# A minibinder for an actinomycete ferredoxin subunit

Our target was a protein from Actinomycetes, annotated as a nitrite reductase/ring-hydroxylating ferredoxin subunit. Its binding site was made largely of loops, with a few strand residues alongside.

The target sequence: MTTARMHDVCATDDIAPGSMRLVQVGSTPVLLLRGTNGEFRALRNSCAHMGAALSEGRFQTKMDSDGNGSYQVSDHDEVIRCPWHGYEFDIDSGQCAGDGRVRVKAYQVTTEGGRVLIGR

The starting binder, 67 residues long: QPPPGFNMPFKDPEERVRFHDEVHDAADERTDREAARRGLKTDADIGRLWEEIFGRTAEEYKRLYQQ

Backbone model:
């Protein structure tokens, strides 16, 4: 049992709403996502199915349209879509759409003084 | 390229997720210690170390799973 250590990873303004960035939290590669509502989320950068780097996938936000056959996001949760097999993970919980038993680890994220802090 | 530890005959998705998390957590902790011991400073050096340690850790955990 270890208490999460908070790591200062970037300024809040370094990441636009609806965008994501791979950051290093200590030695750990972590995917930092900013929802269209401005809130930060952090996920393990590895798909729970086969381990593909989620940073190479597609962040599907509430501003994206399903007109191209993608996830509809107007009133729906925002997801990160795995690049290999298209598994989609809720950015808040890390749970896979369609099977809540499949998930990626979500990390604690807070903001303080214009900085983004991630707990690991 | 697929990580070495994730194409295993797991009983259910929960076992897969648990295995995935355990390998990653172990690799993260091991890399933190080794990077500190070596005095690594750059994200590139630390990232290369992490991939090396993750590969070895995943192989170790696969062997334990098969017992």
């Amino acid at each position: 049992m270890t208490t999460a250590r908070m790591h200062d990873v970037c300024a809040t303004d370094d990441i636009a709403p609806g965008s994501m960035r791979l950051v290093q939290v200590g030695s750990t590669p972590v995917l930092l996502l900013r929802g269209t509502n401005g809130e930060f989320r952090a996920l393990r950068n590895s798909c729970a199915h086969m381990g593909a780097a989620l940073s190479e996938g597609r962040f599907q936000t509430k501003m994206d349209s399903d007109g191209n056959g993608s996830y509809q996001v107007s009133d729906h949760d925002e997801v990160i879509r795995c690049p290999w097999h298209g598994y989609e993970f809720d950015i808040d919980s890390g749970q896979c759409a369609g099977d809540g038993r499949v998930r990626v680890k979500a990390y604690q994220v807070t903001t303080e003084g214009g900085r983004v802090l991630i707990g690991r | 390229q697929p990580p070495p530890g994730f194409n295993m005959p797991f009983k259910d998705p929960e076992e897969r997720v648990r295995f995935h998390d355990e390998v990653h957590d172990a690799a993260d902790e091991r890399t933190d210690r080794e990077a500190a011991r070596r005095g690594l400073k750059t994200d590139a050096d630390i990232g290369r170390l992490w991939e090396e340690i993750f590969g070895r850790t995943a192989e170790e955990y696969k062997r334990l799973y098969q017992q």

Nothing here was measured; every structure and outcome was predicted.

The binder's opening loop lay against target Met50, Gly51 and Trp84. Its first helix ran from target Arg101 and Arg103, past His49, Ser46 and Arg44, to Ser27 and Arg120. Its second helix met target Gln24, Ser27 and Pro29.

Each candidate was made from the best design so far, the incumbent. Residues belong to the binder unless I assign them to the target.

## Along the helices

We began with aspartate 28 to serine and aspartate 43 to alanine, which seemed to leave predicted affinity intact. On the first helix, Ser28 kept the hydrogen bond to target Thr28, though it no longer rested against that residue. On the second, Ala43 let go of target Gln24, while Pro2 picked up target Met50. The lost contacts were apparently dispensable, but the starting design stayed the incumbent.

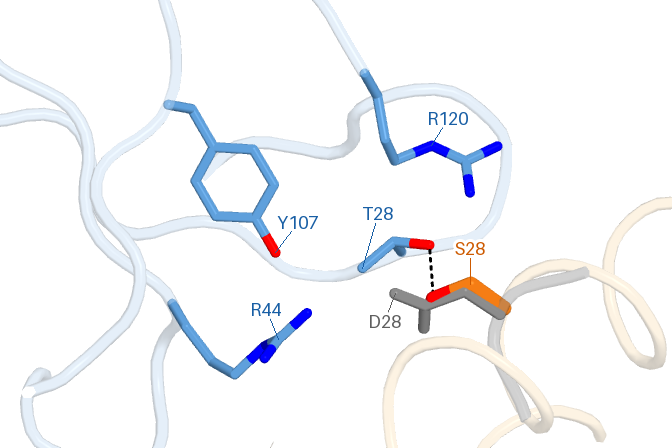
Aspartate 28 to serine near target Thr28 and Arg44, with the old side chain gray, the new one orange and target residues blue. Dashes in these pictures mark polar contacts in a single prediction; the discussion ignores those that don't recur across predictions.

Introducing histidine 24 to phenylalanine, aspartate 28 to arginine, isoleucine 46 to lysine and tryptophan 50 to leucine brought a steep decline in predicted binding. This candidate could not be placed reliably on the target. His24 had hydrogen-bonded to target Ser46, Asp28 to target Thr28, and the other two had covered target Ser27 and Pro29. A positive charge near target Arg44 may have compounded the disruption.

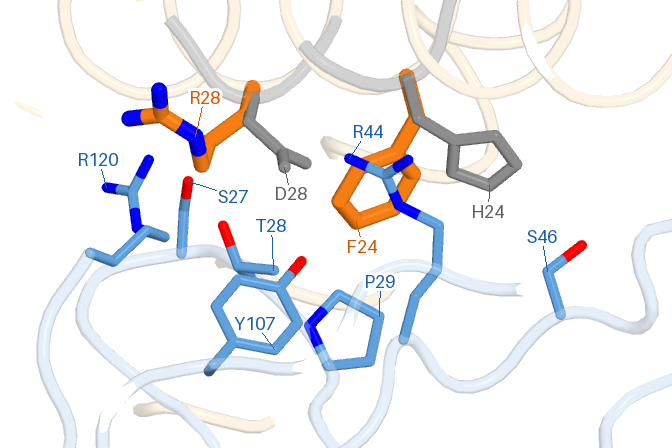
Aspartate 28 to arginine and histidine 24 to phenylalanine, laid onto the incumbent's pose near target Thr28, Arg44 and Ser46.

Histidine 20 to asparagine and aspartate 43 to proline, when placed in the incumbent, left modelled binding about where it was, and were not kept. Asn20 gave up the histidine's contacts with target Ser46 and Ala48, and Pro43 only grazed target Gln24. Arg16 gained a hydrogen bond to the backbone of target Ala48, which perhaps compensated.

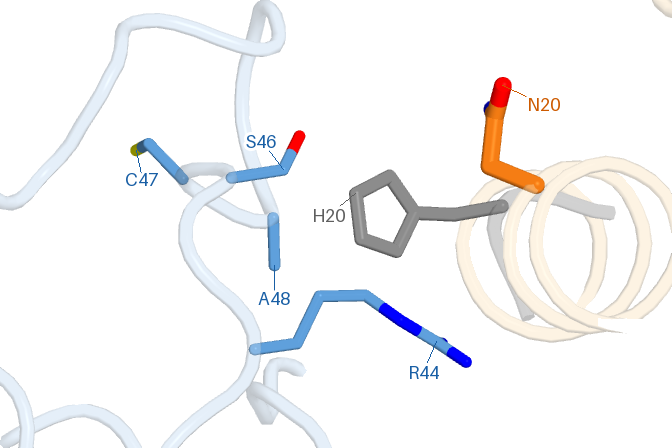
Histidine 20 to asparagine beside target Ser46 and Ala48.

Glutamine 1 to arginine with glutamate 14 to threonine, compared with the incumbent, was predicted to preserve affinity. Position 1 merely brushed target Trp84 either way, and the shorter Thr14 lost most of the contact with target Arg101. Neither position seemed to bear much load here, and the incumbent stood.

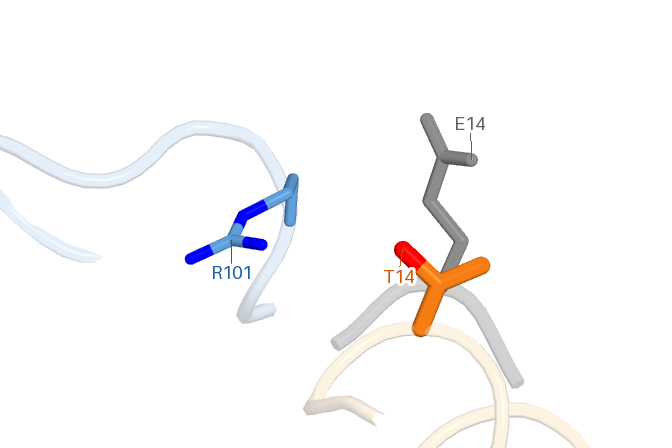
Glutamate 14 to threonine beside target Arg101.

The candidate with glutamate 14 to aspartate and aspartate 43 to serine showed reduced predicted binding. Asp14 traded contact with target Arg101 for a salt bridge to target Arg103, while Ser43 scarcely reached target Gln24. Since position 43 had tolerated other changes, I suspected the aspartate, although the contacts offered no clear explanation.

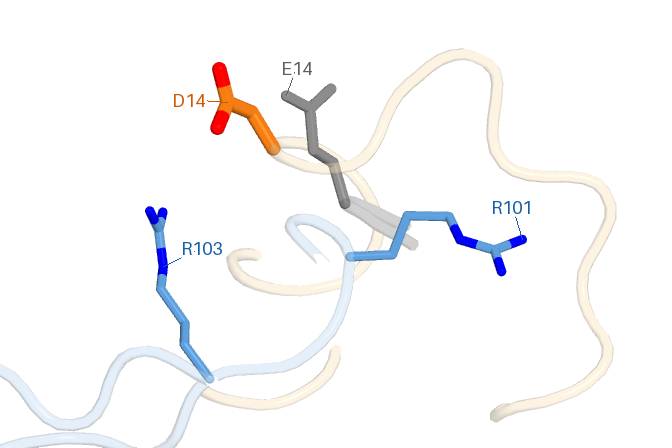
Glutamate 14 to aspartate near target Arg101 and Arg103.

## The two ends of the first helix and the face between

Valine 17 to alanine with aspartate 32 to lysine seemed to diminish predicted affinity severely, leaving no dependable bound structure. Val17 had leaned on target Arg103. Asp32 had hydrogen-bonded to target Ser27 and formed a salt bridge with target Arg120, so lysine probably turned an attraction into a repulsion.

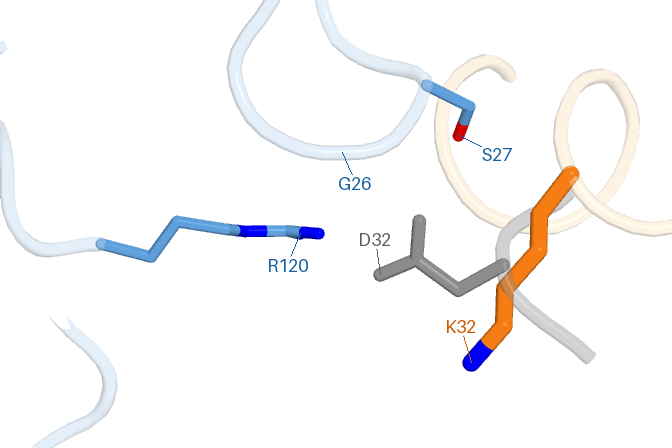
Aspartate 32 to lysine beside target Ser27 and Arg120.

With valine 17 to asparagine, histidine 24 to tyrosine, aspartate 32 to alanine and glutamate 51 to glutamine, what we got was a decline in computed binding and an uncertain placement. Glu51 had made no lasting contact, so the other three were likelier causes. Alanine could not pair with target Arg120, and tyrosine may have been too bulky beside target Arg44.

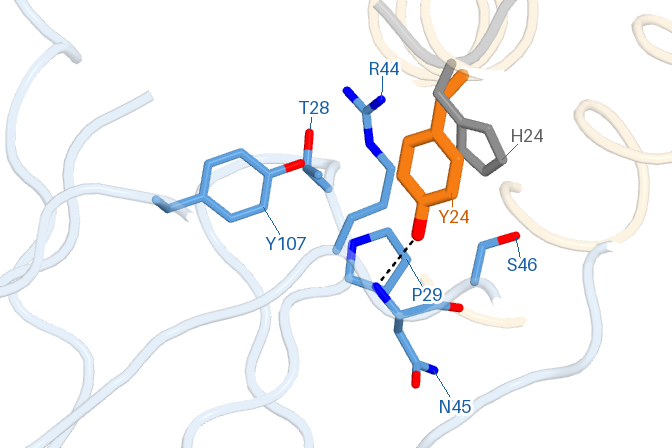
Histidine 24 to tyrosine near target Pro29, Arg44 and Ser46.

Glutamate 14 to alanine and histidine 24 to aspartate, put into the incumbent, shifted predicted binding sharply for the worse. The original residues had touched target Arg101, Arg44 and Ser46, but the new complex was too uncertain to read. An acid near target Arg44 might have looked attractive; possibly it crowded a face already carrying Asp21, Asp25 and Asp28 with too much negative charge.

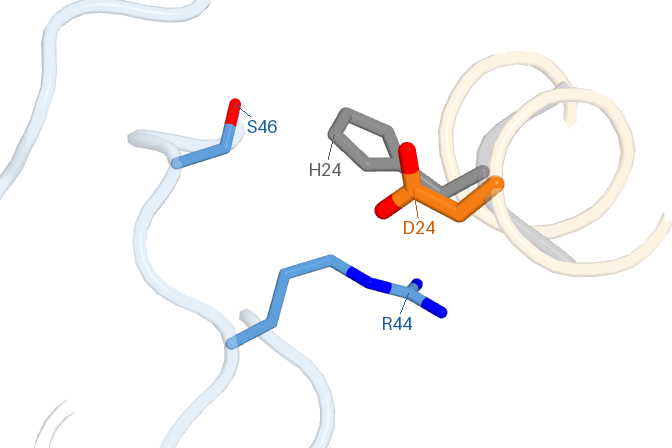
Histidine 24 to aspartate, laid onto the incumbent's pose beside target Arg44 and Ser46.

Arginine 16 to glutamine with aspartate 32 to glutamine was predicted to reduce affinity relative to the incumbent, and no trustworthy arrangement emerged. Arg16 had lain against target His49 and hydrogen-bonded to its backbone. Glutamine could still offer hydrogen bonds, but it lacked both arginine's reach and the charge that drew Asp32 to target Arg120. Either loss might have mattered.

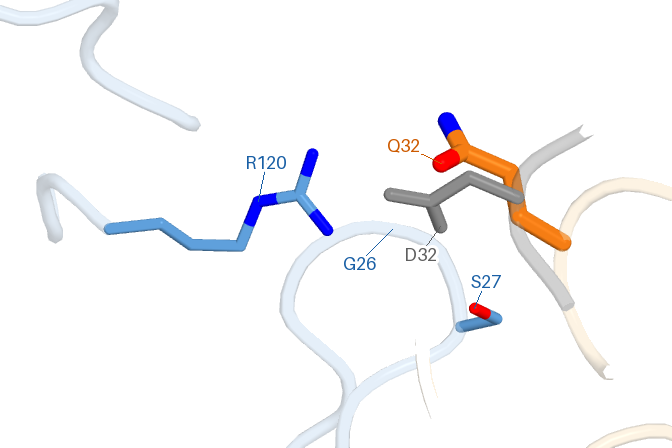
Aspartate 32 to glutamine beside target Ser27 and Arg120.

The candidate carrying proline 3 to glutamate and arginine 16 to phenylalanine showed weaker modelled binding. Position 3 moved from target Gly51 and Trp84 to Met50, and the neighbouring Pro2 and Asn7 lost contacts, perhaps because proline had stiffened the loop. Phe16 lay against target Ala48 and His49, but its ring could not replace the arginine's hydrogen bond.

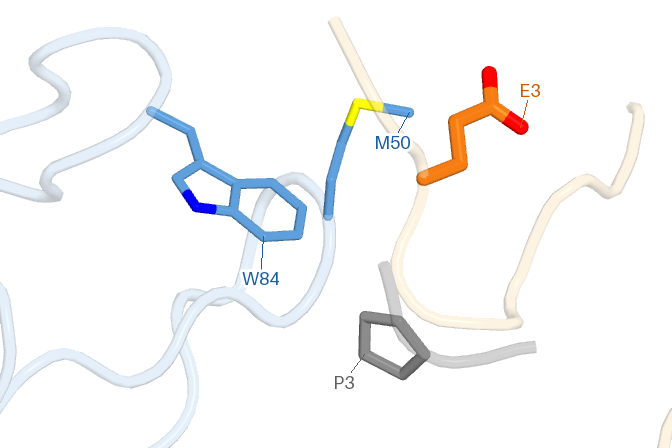
Proline 3 to glutamate near target Met50 and Trp84, with the old binder laid onto the new pose.

Valine 17 to threonine with histidine 24 to asparagine seemed to enhance predicted affinity, and this candidate became the incumbent. Threonine, shaped like valine but bearing a hydroxyl, stayed against target Arg103 and added hydrogen bonds to the backbone of target Arg101 and Arg103. Asn24 remained beside target Arg44 but dropped the bond to target Ser46, whose backbone His20 now engaged. Thr17 offered the more obvious explanation, though neither mutation was tested alone.

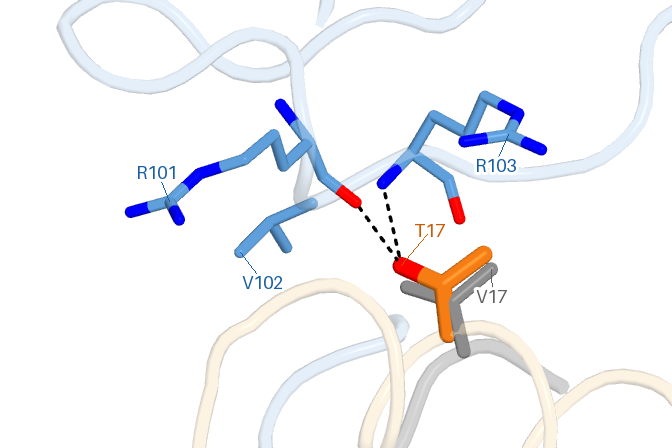
Valine 17 to threonine beside target Arg101, Val102 and Arg103.

## The opening loop and its neighbouring helices

Introducing proline 3 to alanine, arginine 16 to glutamate, threonine 17 to leucine and aspartate 21 to glutamate gave a large drop in predicted binding, with no convincing placement. Leucine had no hydroxyl for the target backbone, and Glu16 could not donate arginine's hydrogen bond to target His49. The contact of Pro3 with target Trp84 and the salt bridge from Asp21 to target Arg44 may also have suffered.

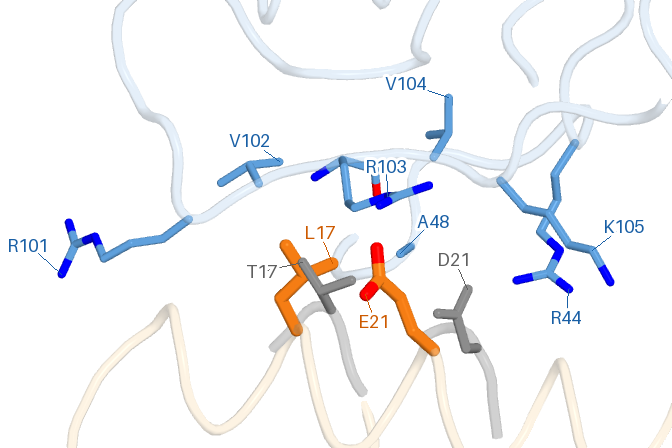
Threonine 17 to leucine and aspartate 21 to glutamate near target Arg44, Arg101 and Arg103.

Proline 3 to glutamate, phenylalanine 6 to arginine, glutamate 14 to aspartate and aspartate 21 to glutamate, when placed in the incumbent, shifted computed binding very unfavorably. The bound geometry was again unresolved. Pro3 had rested on target Trp84, and Phe6 on target Met50 and Gly51, so charged replacements plausibly suited this nonpolar patch poorly. Glu14 had hardly reached target Arg101, but lengthening Asp21 put a salt bridge at risk.

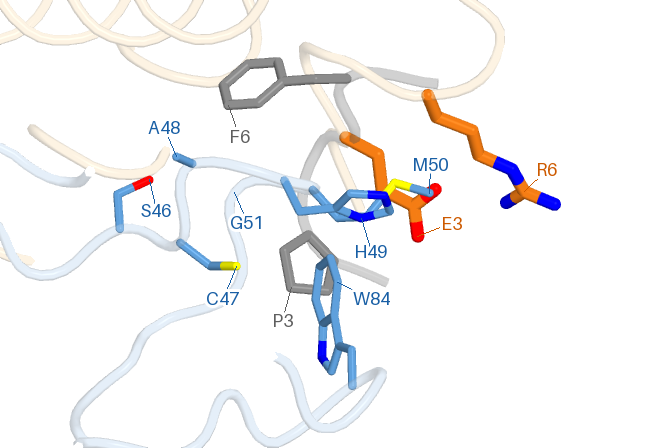
Phenylalanine 6 to arginine and proline 3 to glutamate near target Met50, Gly51 and Trp84.

Proline 4 to serine, phenylalanine 6 to isoleucine, isoleucine 46 to lysine and glutamate 59 to alanine, compared with the incumbent, were predicted to enhance affinity, and all four were carried forward. The contacts did not explain why. Ile6 only skimmed target His49 and Met50, a lighter touch than phenylalanine's, Lys46 met target Ser27 as isoleucine had, and positions 4 and 59 made no sustained contact before or after.

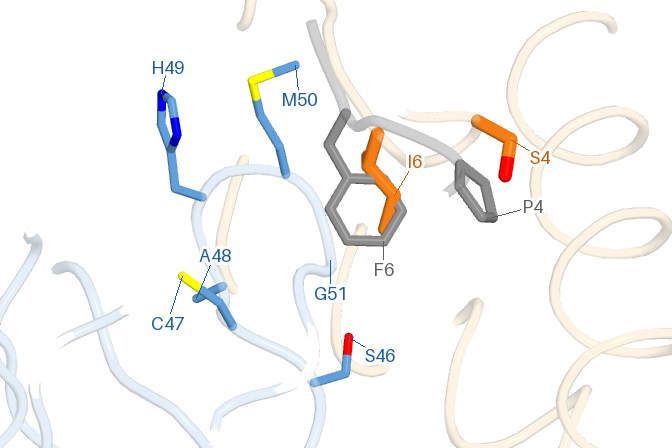
Phenylalanine 6 to isoleucine and proline 4 to serine, shown with target His49, Met50 and Gly51.

The candidate with glycine 5 to alanine and phenylalanine 54 to tyrosine showed greatly improved predicted binding and took over as incumbent. Where glycine had brushed target Met50, Ala5 settled against target Trp84, and Ile6 gained a backbone-to-backbone hydrogen bond with target Met50. Alanine's methyl group may have both added contact and steadied the loop.

On the second helix, Tyr54 stayed at the fringe of target Ser46 and now just reached target Gly51. Meanwhile, His20 moved its hydrogen bonds from target Ser46 to the backbone of target Ala48 and His49. Either mutation, or both, could have produced the gain.

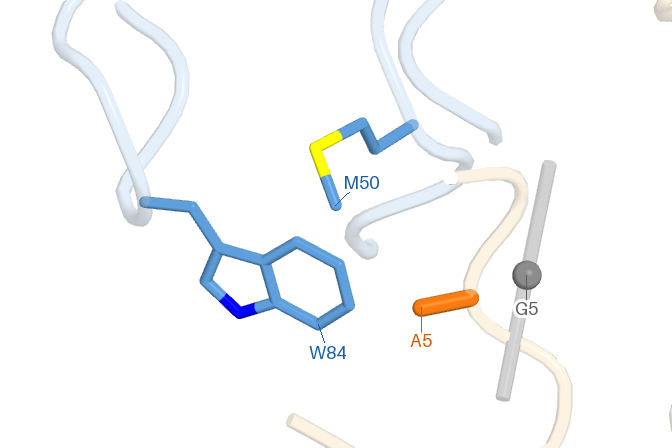
Glycine 5 to alanine beside target Met50 and Trp84.

## The centre of the interface

Aspartate 21 to glutamate, aspartate 28 to serine, alanine 35 to methionine and tyrosine 54 to threonine seemed to diminish predicted affinity drastically. In the incumbent both aspartates formed salt bridges with target Arg44, and both bridges vanished, even though Glu21 kept the charge. Ser28 still contacted target Thr28, and Met35, like alanine, only grazed target Ser27. Thr54 lost touch with the target, and His20 returned to target Ser46. Serine 28 had been tolerated earlier, but with Asp21 in place.

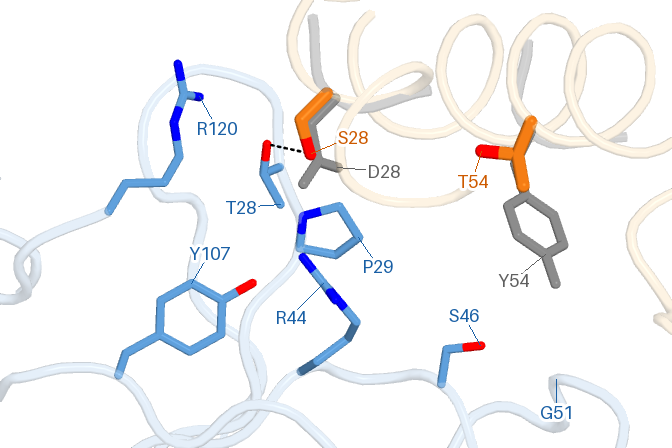
Aspartate 28 to serine and tyrosine 54 to threonine, shown with target Thr28, Arg44, Ser46 and Gly51.

Introducing glutamate 14 to aspartate and tyrosine 54 to serine produced a decline in predicted binding. Asp14 retained the contact and salt bridge that Glu14 now made with target Arg101. Ser54 lost the tyrosine's light contacts, and His20 again left target Ala48 and His49 for Ser46. Because both replacements of Tyr54 came with that reversal, I inferred that the tyrosine might help position His20.

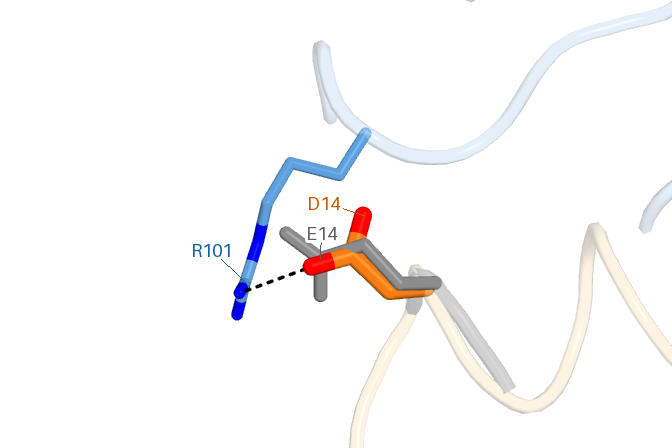
Glutamate 14 to aspartate beside target Arg101.

## The whole interface

The best design was the candidate that introduced Ala5 and Tyr54, having inherited Ser4, Ile6, Thr17, Asn24, Lys46 and Ala59. It was predicted to bind far better than the start, with a confidently modelled interface.

Its sequence: QPPSAINMPFKDPEERTRFHDEVNDAADERTDREAARRGLKTDADKGRLWEEIYGRTAAEYKRLYQQ

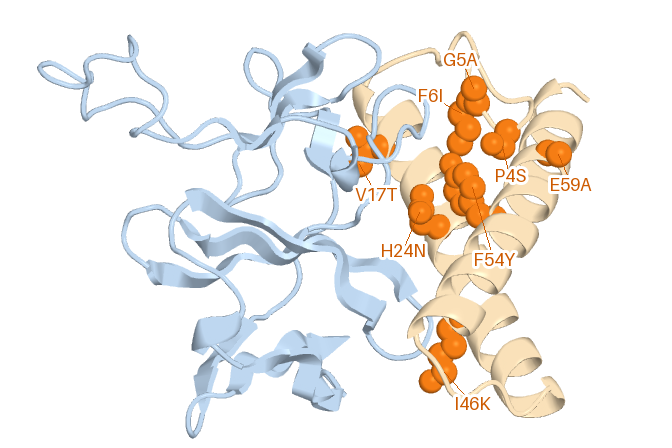
The final complex, with the target pale blue, the binder pale orange and side chains that differ from the start as orange spheres.

So what did this target want? Since mutations always came in groups, each preference was an inference. Above all, the predictions favored a first helix presenting acids to the target's arginines: Asp21, Asp25 and Asp28 around target Arg44, Asp32 at target Arg120 and Ser27, and Glu14 at target Arg101.

They also favored side chains able to hydrogen-bond with the target's backbone: Arg16 and His20 around target Ala48 and His49, and the compact Thr17 at target Arg101 and Arg103. These were accompanied by a neutral, polar Asn24 and a supporting Tyr54. In the loop, nonpolar Pro2, Ala5 and Ile6 suited target Trp84 and Met50, while Trp50 on the second helix covered target Pro29.

The predictions went against candidates that removed the acid at 32, replaced Arg16, charged positions 3 or 6, put a larger ring or an acid at 24, or shrank residue 54. Even glutamate at 21 and aspartate at 14 appeared only in losing candidates, which suggested that an acid needed the appropriate reach as well as the charge.